The surface this nanobody covered on its target, an HD/PDEase domain-containing protein from Pseudomonadota, was mostly helical, with a few loops at its edges. Alanines and leucines lay there among glutamates, amides and basic side chains.

The target sequence was: MGREAALTKGTAAQSIGDKSPRHRSSTQLERTLMPASVFAPLITLASELLPHALEPSDDGAHDLAHLQRVWHNVRTLQAEEGGDVEVLLAAVLLHDCVAVEKNSPLRSQASRLAAEKAANVLAELDWHESKIAAVAHAIEAHSFSANITPLTLEAKLVQDADRLDSLGMLGVARTFYVAGRMGSALYDPLDPEAKARDYDDKRFCLDHFQTKLLHLAKGFQTRAGQRLAQIRHQRLQGFMEQFKEEIGIA

The starting nanobody was: QVQLVESGGGMVQPGGSLRLSCAASGFTFSDYNMSWVRRAPGKGPEWVSVISYDGGLTSYADSVEGRFTISRDNAKNTLYLQMNSLKPEDTALYYCARNDVTPGNYKLYWGQGTQVTVSS

Folding the sequences together gives this model.
């Protein structure tokens, strides 16, 4: 903690890193390492960061599954585009560590706060200042709807990876899941394609595809992201065609 | 010049409460998110809590959630940490912190800290 004395005089400094403040038993370590194994090959780093990404009072299973899918997407993109794998993993694991509802007016504020929380955690783990800045920027810019320009390859990859989780069959599945919880109908039996009415995607799940899902493949940041987004978009179009056939309108 | 001055520490018994304050100067306080960080004897720094610039969003470390409450008064340029149900493991030097993260740069501003001692 000699660095804290230097910091108390108003100078910027890197904190001591990776020394977890939490006491761990063998059972606690096993619980941490089991979720971290899905983030191979960086299992040790994942085990250090997951406690800050997954709060005990939350729905950790859903949050973990999302993080796993975004990590998979990042690795697929990184295989083509490059990028610092440690920065990418840290950004993926911590990008939702401060969360708000999807349509909240506080989304950009939450992204900035999440970035600063992540910077504090990484400073505790004694990361170099330049890597902390890279992770924080990727987190702040990760949400496409927050309209914060990703300025680094890693920020672009994380944004693309996160957006891919809303496209294709994952997008379809999540759309119907949310609609079921909201009590929405699958489609309007009197006008399934909304040819004689305005779209009402709160009432009809199929309308949501036209108002939202079919437009999600635009504005990807990387060449690999654009390619994968198009593939997932084509899967979505195929789903729509088959769905319409089965309900008798194609 | 950014200055952060923590106060309100002291000695309390387990189960007790303390309220820490941080007086901020040298910058527009209401423009910045703020954090509390602590350092226990023989250990490295531990992030405790963060609060957004307007106070609308907060987040806490697992070890303090439900017991500690971060708040701010932007009219008084002051950050607070209400600490309830204190435990011996909360014994630490507590720092008020401001992170500045921009593309390509990271700076951390910390105060001198205020000592909290929870005697068992």
């Amino acid at each position: 903690m000699g660095r804290e004395a230097a910091l108390t005089k108003g100078t910027a400094a890197q904190s001591i890193g990776d020394k977890s403040p939490r006491h761990r038993s063998s059972t606690q370590l096993e619980r941490t390492l089991m979720p971290a194994s899905v983030f191979a090959p960086l299992i040790t780093l994942a085990s250090e960061l997951l406690p800050h990404a997954l709060e005990p009072s939350d729905d950790g299973a859903h949050d973990l599954a999302h993080l796993q899918r975004v990590w998979h997407n990042v690795r697929t993109l990184q295989a083509e585009e490059g990028g610092d794998v440690e920065v990418l993993l840290a950004a993926v694991l911590l990008h939702d560590c401060v969360a708000v509802e999807k349509n909240s007016p506080l989304r950009s504020q939450a992204s900035r706060l999440a970035a600063e929380k992540a910077a504090n955690v990484l400073a505790e783990l004694d990361w170099h200042e330049s890597k902390i800045a890279a992770v924080a920027h990727a987190i702040e810019a990760h949400s496409f709807s927050a309209n914060i320009t990703p300025l680094t390859l890693e920020a672009k990859l994380v944004q693309d990876a996160d957006r891919l989780d809303s496209l294709g069959m994952l997008g379809v599945a999540r759309t119907f899941y949310v609609a079921g919880r909201m009590g929405s109908a699958l489609y309007d039996p009197l006008d399934p394609e909304a040819k004689a009415r305005d779209y009402d995607d709160k009432r009809f799940c199929l309308d949501h595809f036209q108002t939202k899902l079919l437009h999600l493949a635009k504005g990807f940041q990387t060449r690999a992201g654009q390619r994968l987004a198009q593939i997932r978009h084509q899967r979505l179009q195929g789903f729509m065609e088959q769905f319409k056939e089965e309900i008798g309108i194609a | 010049q950014v200055q952060l001055v923590e106060s309100g520490g002291g000695m309390v018994q387990p189960g007790g409460s303390l309220r820490l304050s941080c007086a901020a100067s040298g910058f527009t306080f209401s423009d910045y998110n703020m954090s509390w960080v602590r350092r226990a004897p023989g250990k490295g720094p531990e992030w405790v809590s963060v609060i957004s610039y307007d106070g609308g969003l907060t987040s806490y470390a697992d070890s303090v959630e439900g017991r500690f409450t971060i708040s701010r008064d932007n009219a008084k340029n002051t950050l607070y940490l209400q600490m309830n149900s204190l435990k011996p493991e909360d014994t630490a030097l507590y720092y008020c912190a401001r992170n500045d993260v921009t593309p390509g740069n990271y700076k951390l501003y910390w105060g001198q800290g205020t000592q909290v001692t929870v005697s068992s």

Every structure and binding outcome here was predicted by a model that scored the interface; nothing was measured. Numbering ran sequentially along each chain, with no antibody scheme. Each design was made from the parent sequence, meaning the best one so far.

The first design carried L57R, in the binder's CDR2. The starting nanobody had no reliable placement on the target, so the leucine had no partners to name. The result was a predicted loss. The arginine variant could not be placed with confidence either, leaving no contacts to explain it.

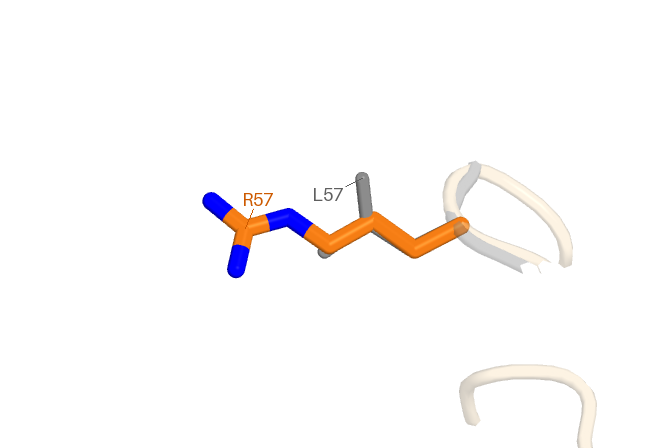
L57R is shown with the old binder laid onto the new pose, the old side chain gray and the new orange; target residues, blue in close-ups, are too distant to appear. Throughout, dashed lines are the polar contacts of just the one model drawn; the text goes by what most predictions agree on, which may be fewer bonds.

Next came Y106L, in CDR3, which exchanged an aromatic ring of unknown contacts for a smaller, branched side chain. This design was inferior by the score. Its pose stayed uncertain, so any benefit of a broad ring here was only an inference.

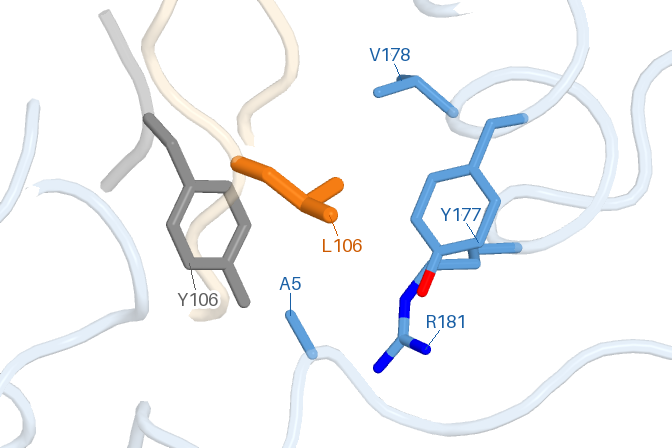
Y106L appears with target A5, Y177, V178 and R181, the old binder laid onto the new pose.

V50F enlarged a hydrophobic residue in CDR2, again one without assignable partners. A predicted loss followed, and the valine stayed. The ring may have been too bulky, though the model offered no trustworthy arrangement in which to check that.

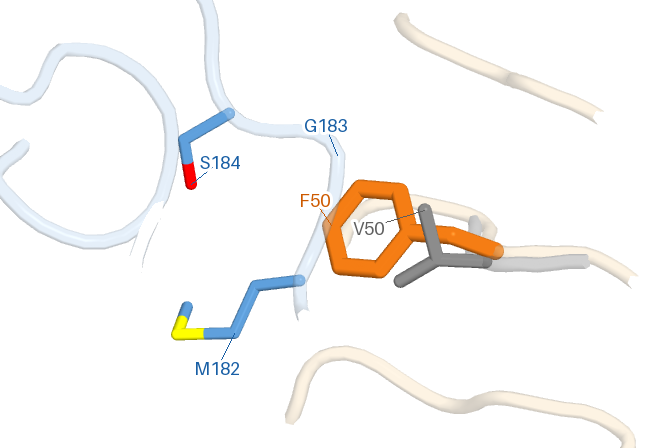
V50F is drawn with target M182, G183 and S184, the old binder overlaid on the new pose.

With P103E, a CDR3 proline of undetermined contacts became a flexible, negatively charged residue. By the score, the variant was inferior to the parent sequence. Proline restricts the backbone and might have helped shape the loop, but the binding mode remained unresolved.

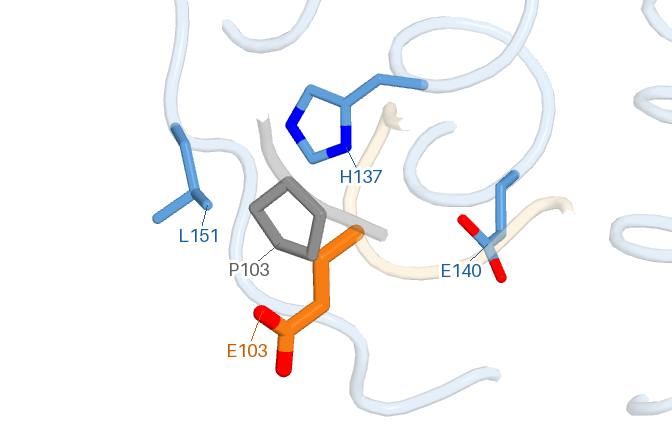
P103E is shown with target H137, E140 and L151, the old binder superimposed on the new pose.

Back in CDR2, S52L replaced a small polar residue, its partners also unknown, with a larger hydrophobic one. The change brought a predicted loss. No dependable pose emerged to say whether size or polarity mattered, and the starting nanobody remained the parent sequence.

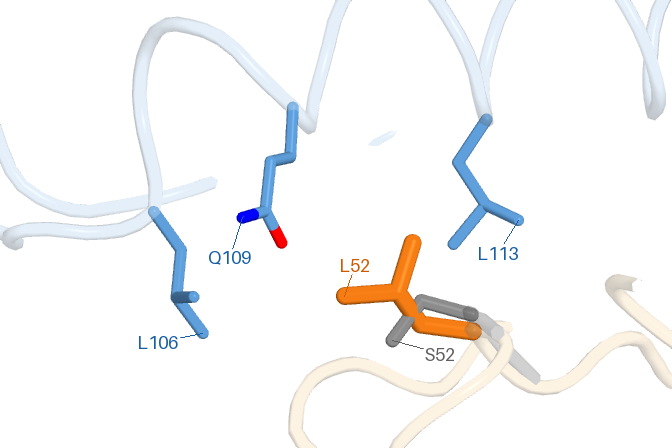
S52L is pictured with target L106, Q109 and L113.

N99V took a CDR3 asparagine with no established contacts and made it a valine. This was a predicted gain, and the change was carried forward. The nanobody now had a credible pose, with V99 just grazing target E116, A119 and N120. Such light contact hardly explained the gain; perhaps the valine favored a suitable loop shape, or spared an amide from losing its water.

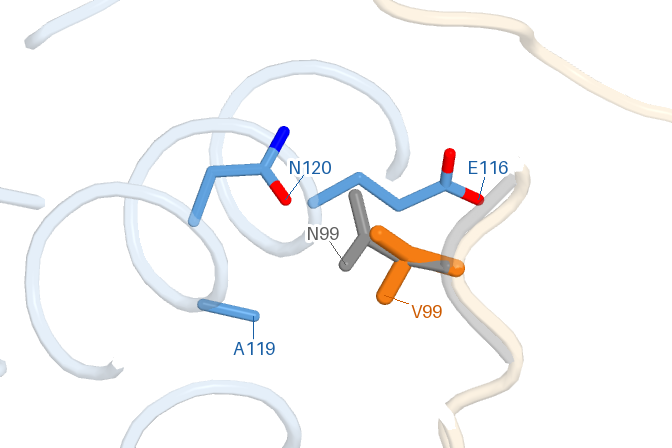
N99V is seen alongside target E116, A119 and N120.

In that parent sequence, S59 of CDR2 made hydrogen bonds to target E55 and K117, and S59G removed its side chain. The predicted loss was large. The model could no longer settle on a placement, plausibly because glycine both gave up the hydroxyl and loosened the backbone.

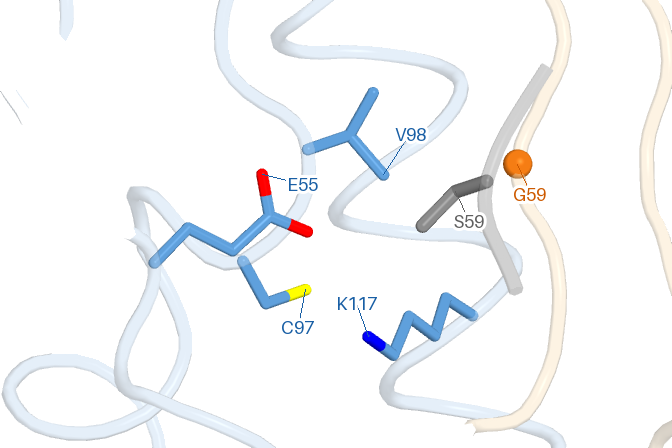
S59G is shown with target E55, C97, V98 and K117.

The binder's S52 rested against target Q109, and S52R put a long, positive side chain there. That design was far inferior by the score, with no reliable pose. Since leucine had also done worse than serine, despite a chemistry very different from arginine's, limited room was the simplest reading.

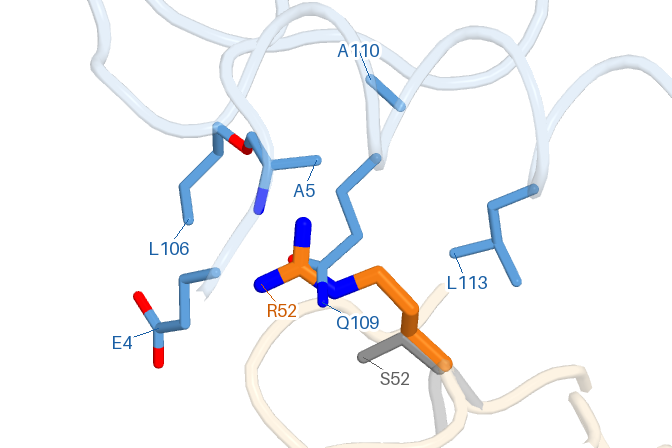
The S52R variant is laid onto the earlier design's pose, with target residues including L106, Q109, A110 and L113.

N105D changed an amide to an acid in CDR3, where the asparagine only brushed target A133. It produced a large predicted loss, and the placement became uncertain. So faint a contact could not account for that. The new charge may have been unwelcome near a helix bearing target E129 and E140, or it may have disturbed the loop itself.

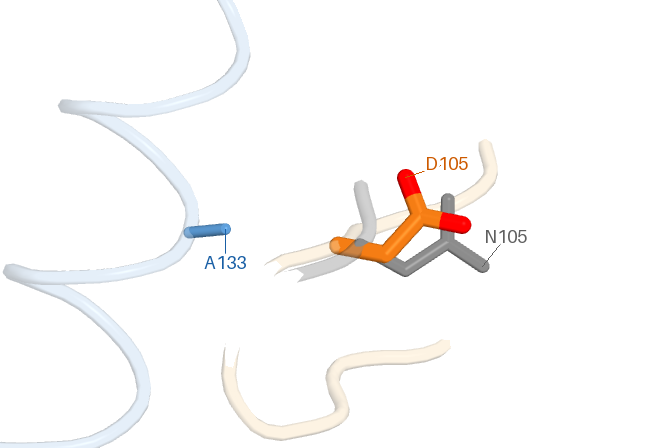
N105D is drawn beside target A133.

Also in CDR3, V101 lay against target A136, and V101I lengthened it by one carbon. The design proved superior by the score and became the parent sequence. The pose shifted, and I101 reached target A115 and E116 while keeping A136. Alanines leave shallow hollows on a helical surface, and the longer side chain probably filled that space more fully.

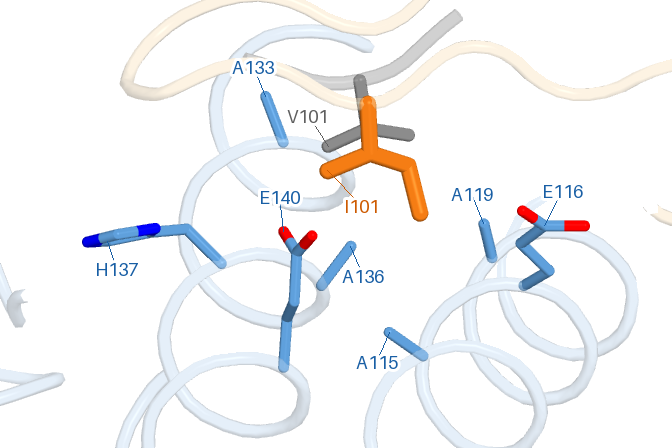
V101I appears among target residues including A115, E116 and A136.

By then the binder's V99 was leaning on target E116, and the next design was V99R. The score was essentially unchanged, so valine stayed. In a shifted pose, the arginine lay along target A119 and N120 and hydrogen-bonded to the latter. Binder W47 gained contact with target V121, while binder S35 lost its hydrogen bond to target N120. These exchanges seemed to cancel.

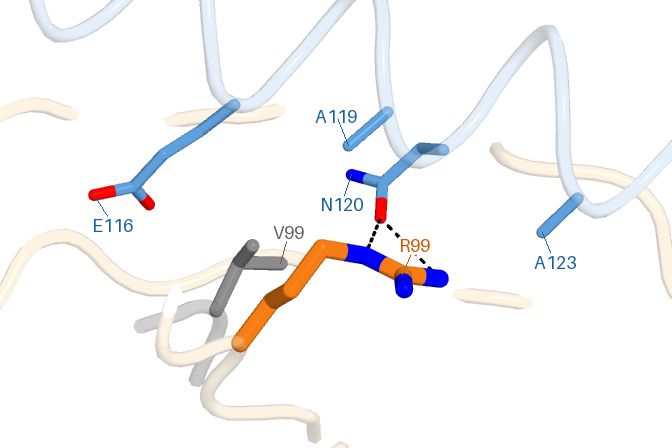
V99R is pictured with target E116, A119, N120 and A123.

G104L added a bulky side chain to a CDR3 glycine that lightly touched target A133. A large predicted loss resulted, and the model lost confidence in the pose. Glycine permits tight turns and close approaches, and leucine might have prevented either.

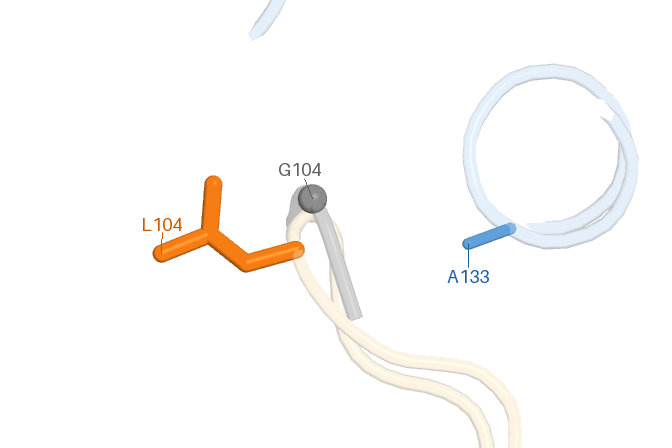
G104L is shown next to target A133.

G56E/L108R made two changes together. In CDR2, G56 had skimmed target L106; in CDR3, L108 had sat against target L7, near the amino terminus. The pair gave a predicted gain, and both were kept. The pose moved, with E56 now lying against target L106 and R108 hydrogen-bonding to target N120. The glutamate's carbon chain may have supplied packing, and the arginine a well-placed donor, but neither change was tested alone, so neither could take the credit.

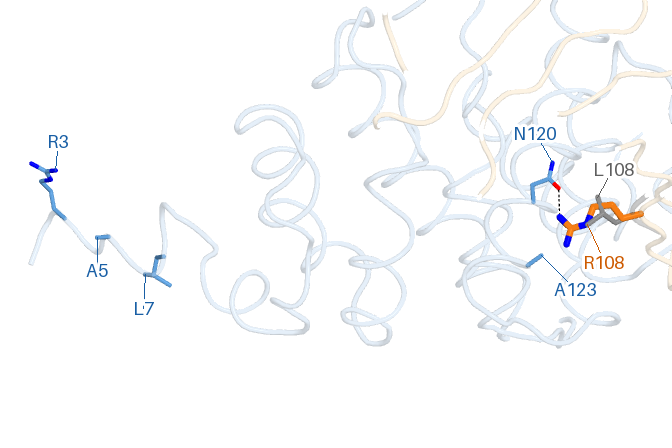
L108R, from G56E/L108R, is drawn with target residues including L7, N120 and A123.

In CDR1, N33 contacted target L113 and E116 and made a hydrogen bond to that glutamate. With N33D, the prediction stayed about level, and the parent sequence was retained. The aspartate kept both neighbors and formed a salt bridge with target R112, but its charge also sat close to the negative E116. Binder Y53 and L57 gained packing against target R112 and L113, respectively, while binder S35 and S59 lost hydrogen bonds to target N120 and K117. The new attraction apparently paid for those costs and little more.

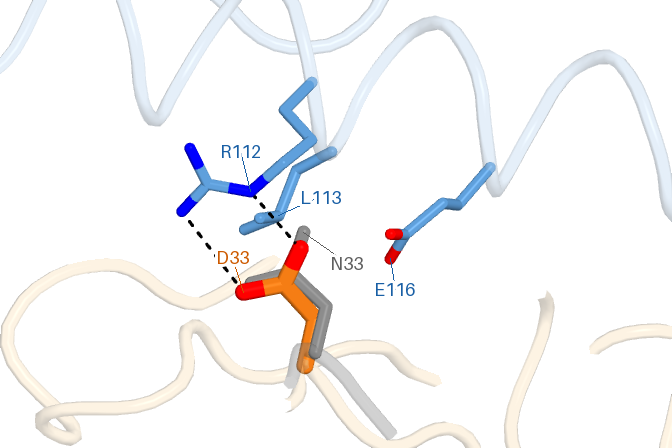
N33D is seen with target R112, L113 and E116.

Y106W returned to the CDR3 tyrosine, which now spread across target A119, E129, I132 and A133. By the score this design was superior, and it became the parent sequence. The tryptophan kept those partners, added target A123 and hydrogen-bonded to E129, while the binder's framework E46 came against target E124. Together with the earlier loss for leucine, this suggested that the alanine-rich patch rewarded a broad, flat ring.

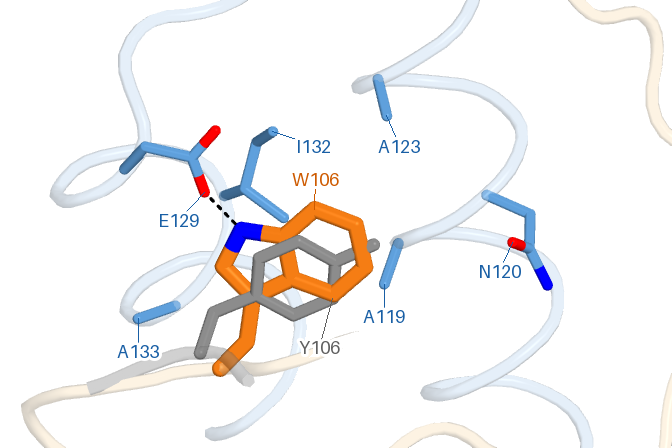
Y106W appears with target A119, N120, A123, E129, I132 and A133.

N33S shortened the CDR1 asparagine that lay against target L113 and hydrogen-bonded to target E116. There was neither a clear predicted gain nor a loss, and asparagine stayed. Serine preserved the hydrogen bond without the packing. Nearby, binder S52 gained a hydrogen bond to target Q109 as binder Y53 and D54 lost theirs. Binder L57 left target L106 and, along with binder S59, met target V98. CDR2 seemed able to compensate by rearranging its contacts.

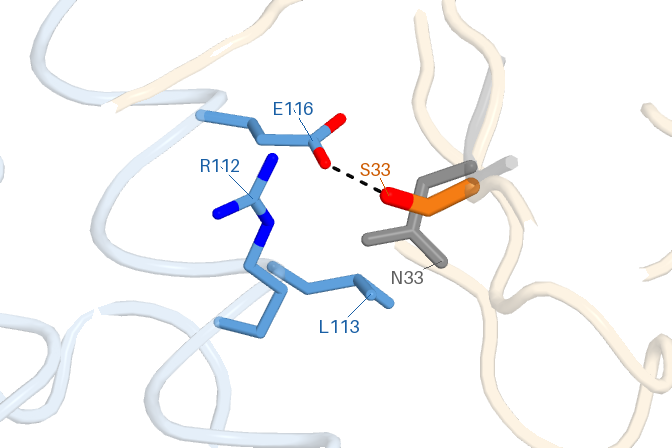
N33S is pictured beside target R112, L113 and E116.

S59L placed a hydrophobic side chain where the CDR2 serine was hydrogen-bonding to target K117. The design came out inferior by the score and was set aside. Leucine made contact with target V98 and K117, but its side chain could form no hydrogen bond. Taken with the glycine result, this pointed to a preference for a small polar residue.

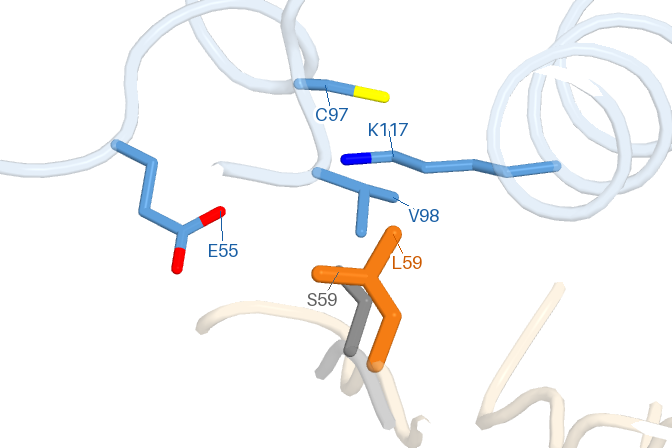
S59L is drawn with target E55, C97, V98 and K117.

The best design overall therefore carried G56E/N99V/V101I/Y106W/L108R. It was far superior to the start by the score, and its interface was predicted with confidence.

Its sequence was: QVQLVESGGGMVQPGGSLRLSCAASGFTFSDYNMSWVRRAPGKGPEWVSVISYDGELTSYADSVEGRFTISRDNAKNTLYLQMNSLKPEDTALYYCARVDITPGNWKRYWGQGTQVTVSS

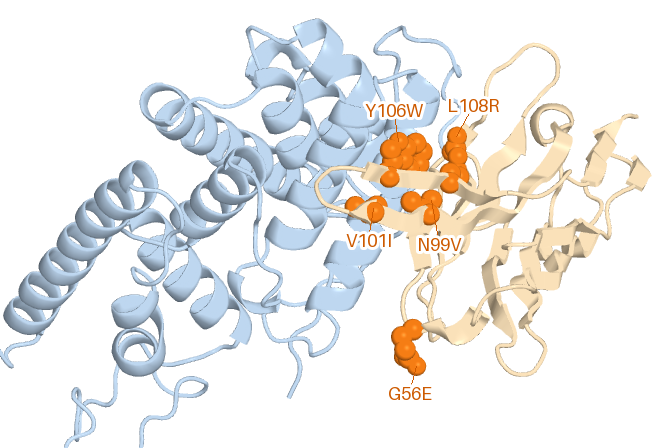
The whole final complex is shown with the target pale blue, the binder pale orange and the side chains that differ from the start as orange spheres.

So what did this target want from a binder? In CDR3, the predictions favored hydrophobic side chains fitted to the helices: isoleucine at 101 against target A115, E116 and A136, and tryptophan at 106 over target A119, A123, I132 and A133, with a hydrogen bond to E129. Proline at 103 met target H137 and L151. At 99, valine was preferred to asparagine, and arginine did about as well as valine. Arginine at 108, reaching target N120, and glutamate at 56, against target L106, were supported only as a pair.

In CDR2, the predictions favored serine at 52 and 59, the latter bonding to target K117, with valine at 50 on target L113 and leucine at 57 among target V100, L106, Q109 and A110. Binder Y53 and D54 hydrogen-bonded to target Q109, and framework W47 lay on target K117 and N120, though these positions were never varied. CDR1 position 33 accepted asparagine, aspartate or serine about equally.

The changes to avoid, for predicted binding, were added bulk at binder positions 52 and 104, an acid at 105, and glycine or leucine at 59. Phenylalanine at 50, arginine at 57, glutamate at 103 and leucine at 106 were also disfavored, although those comparisons were made between designs whose poses were uncertain.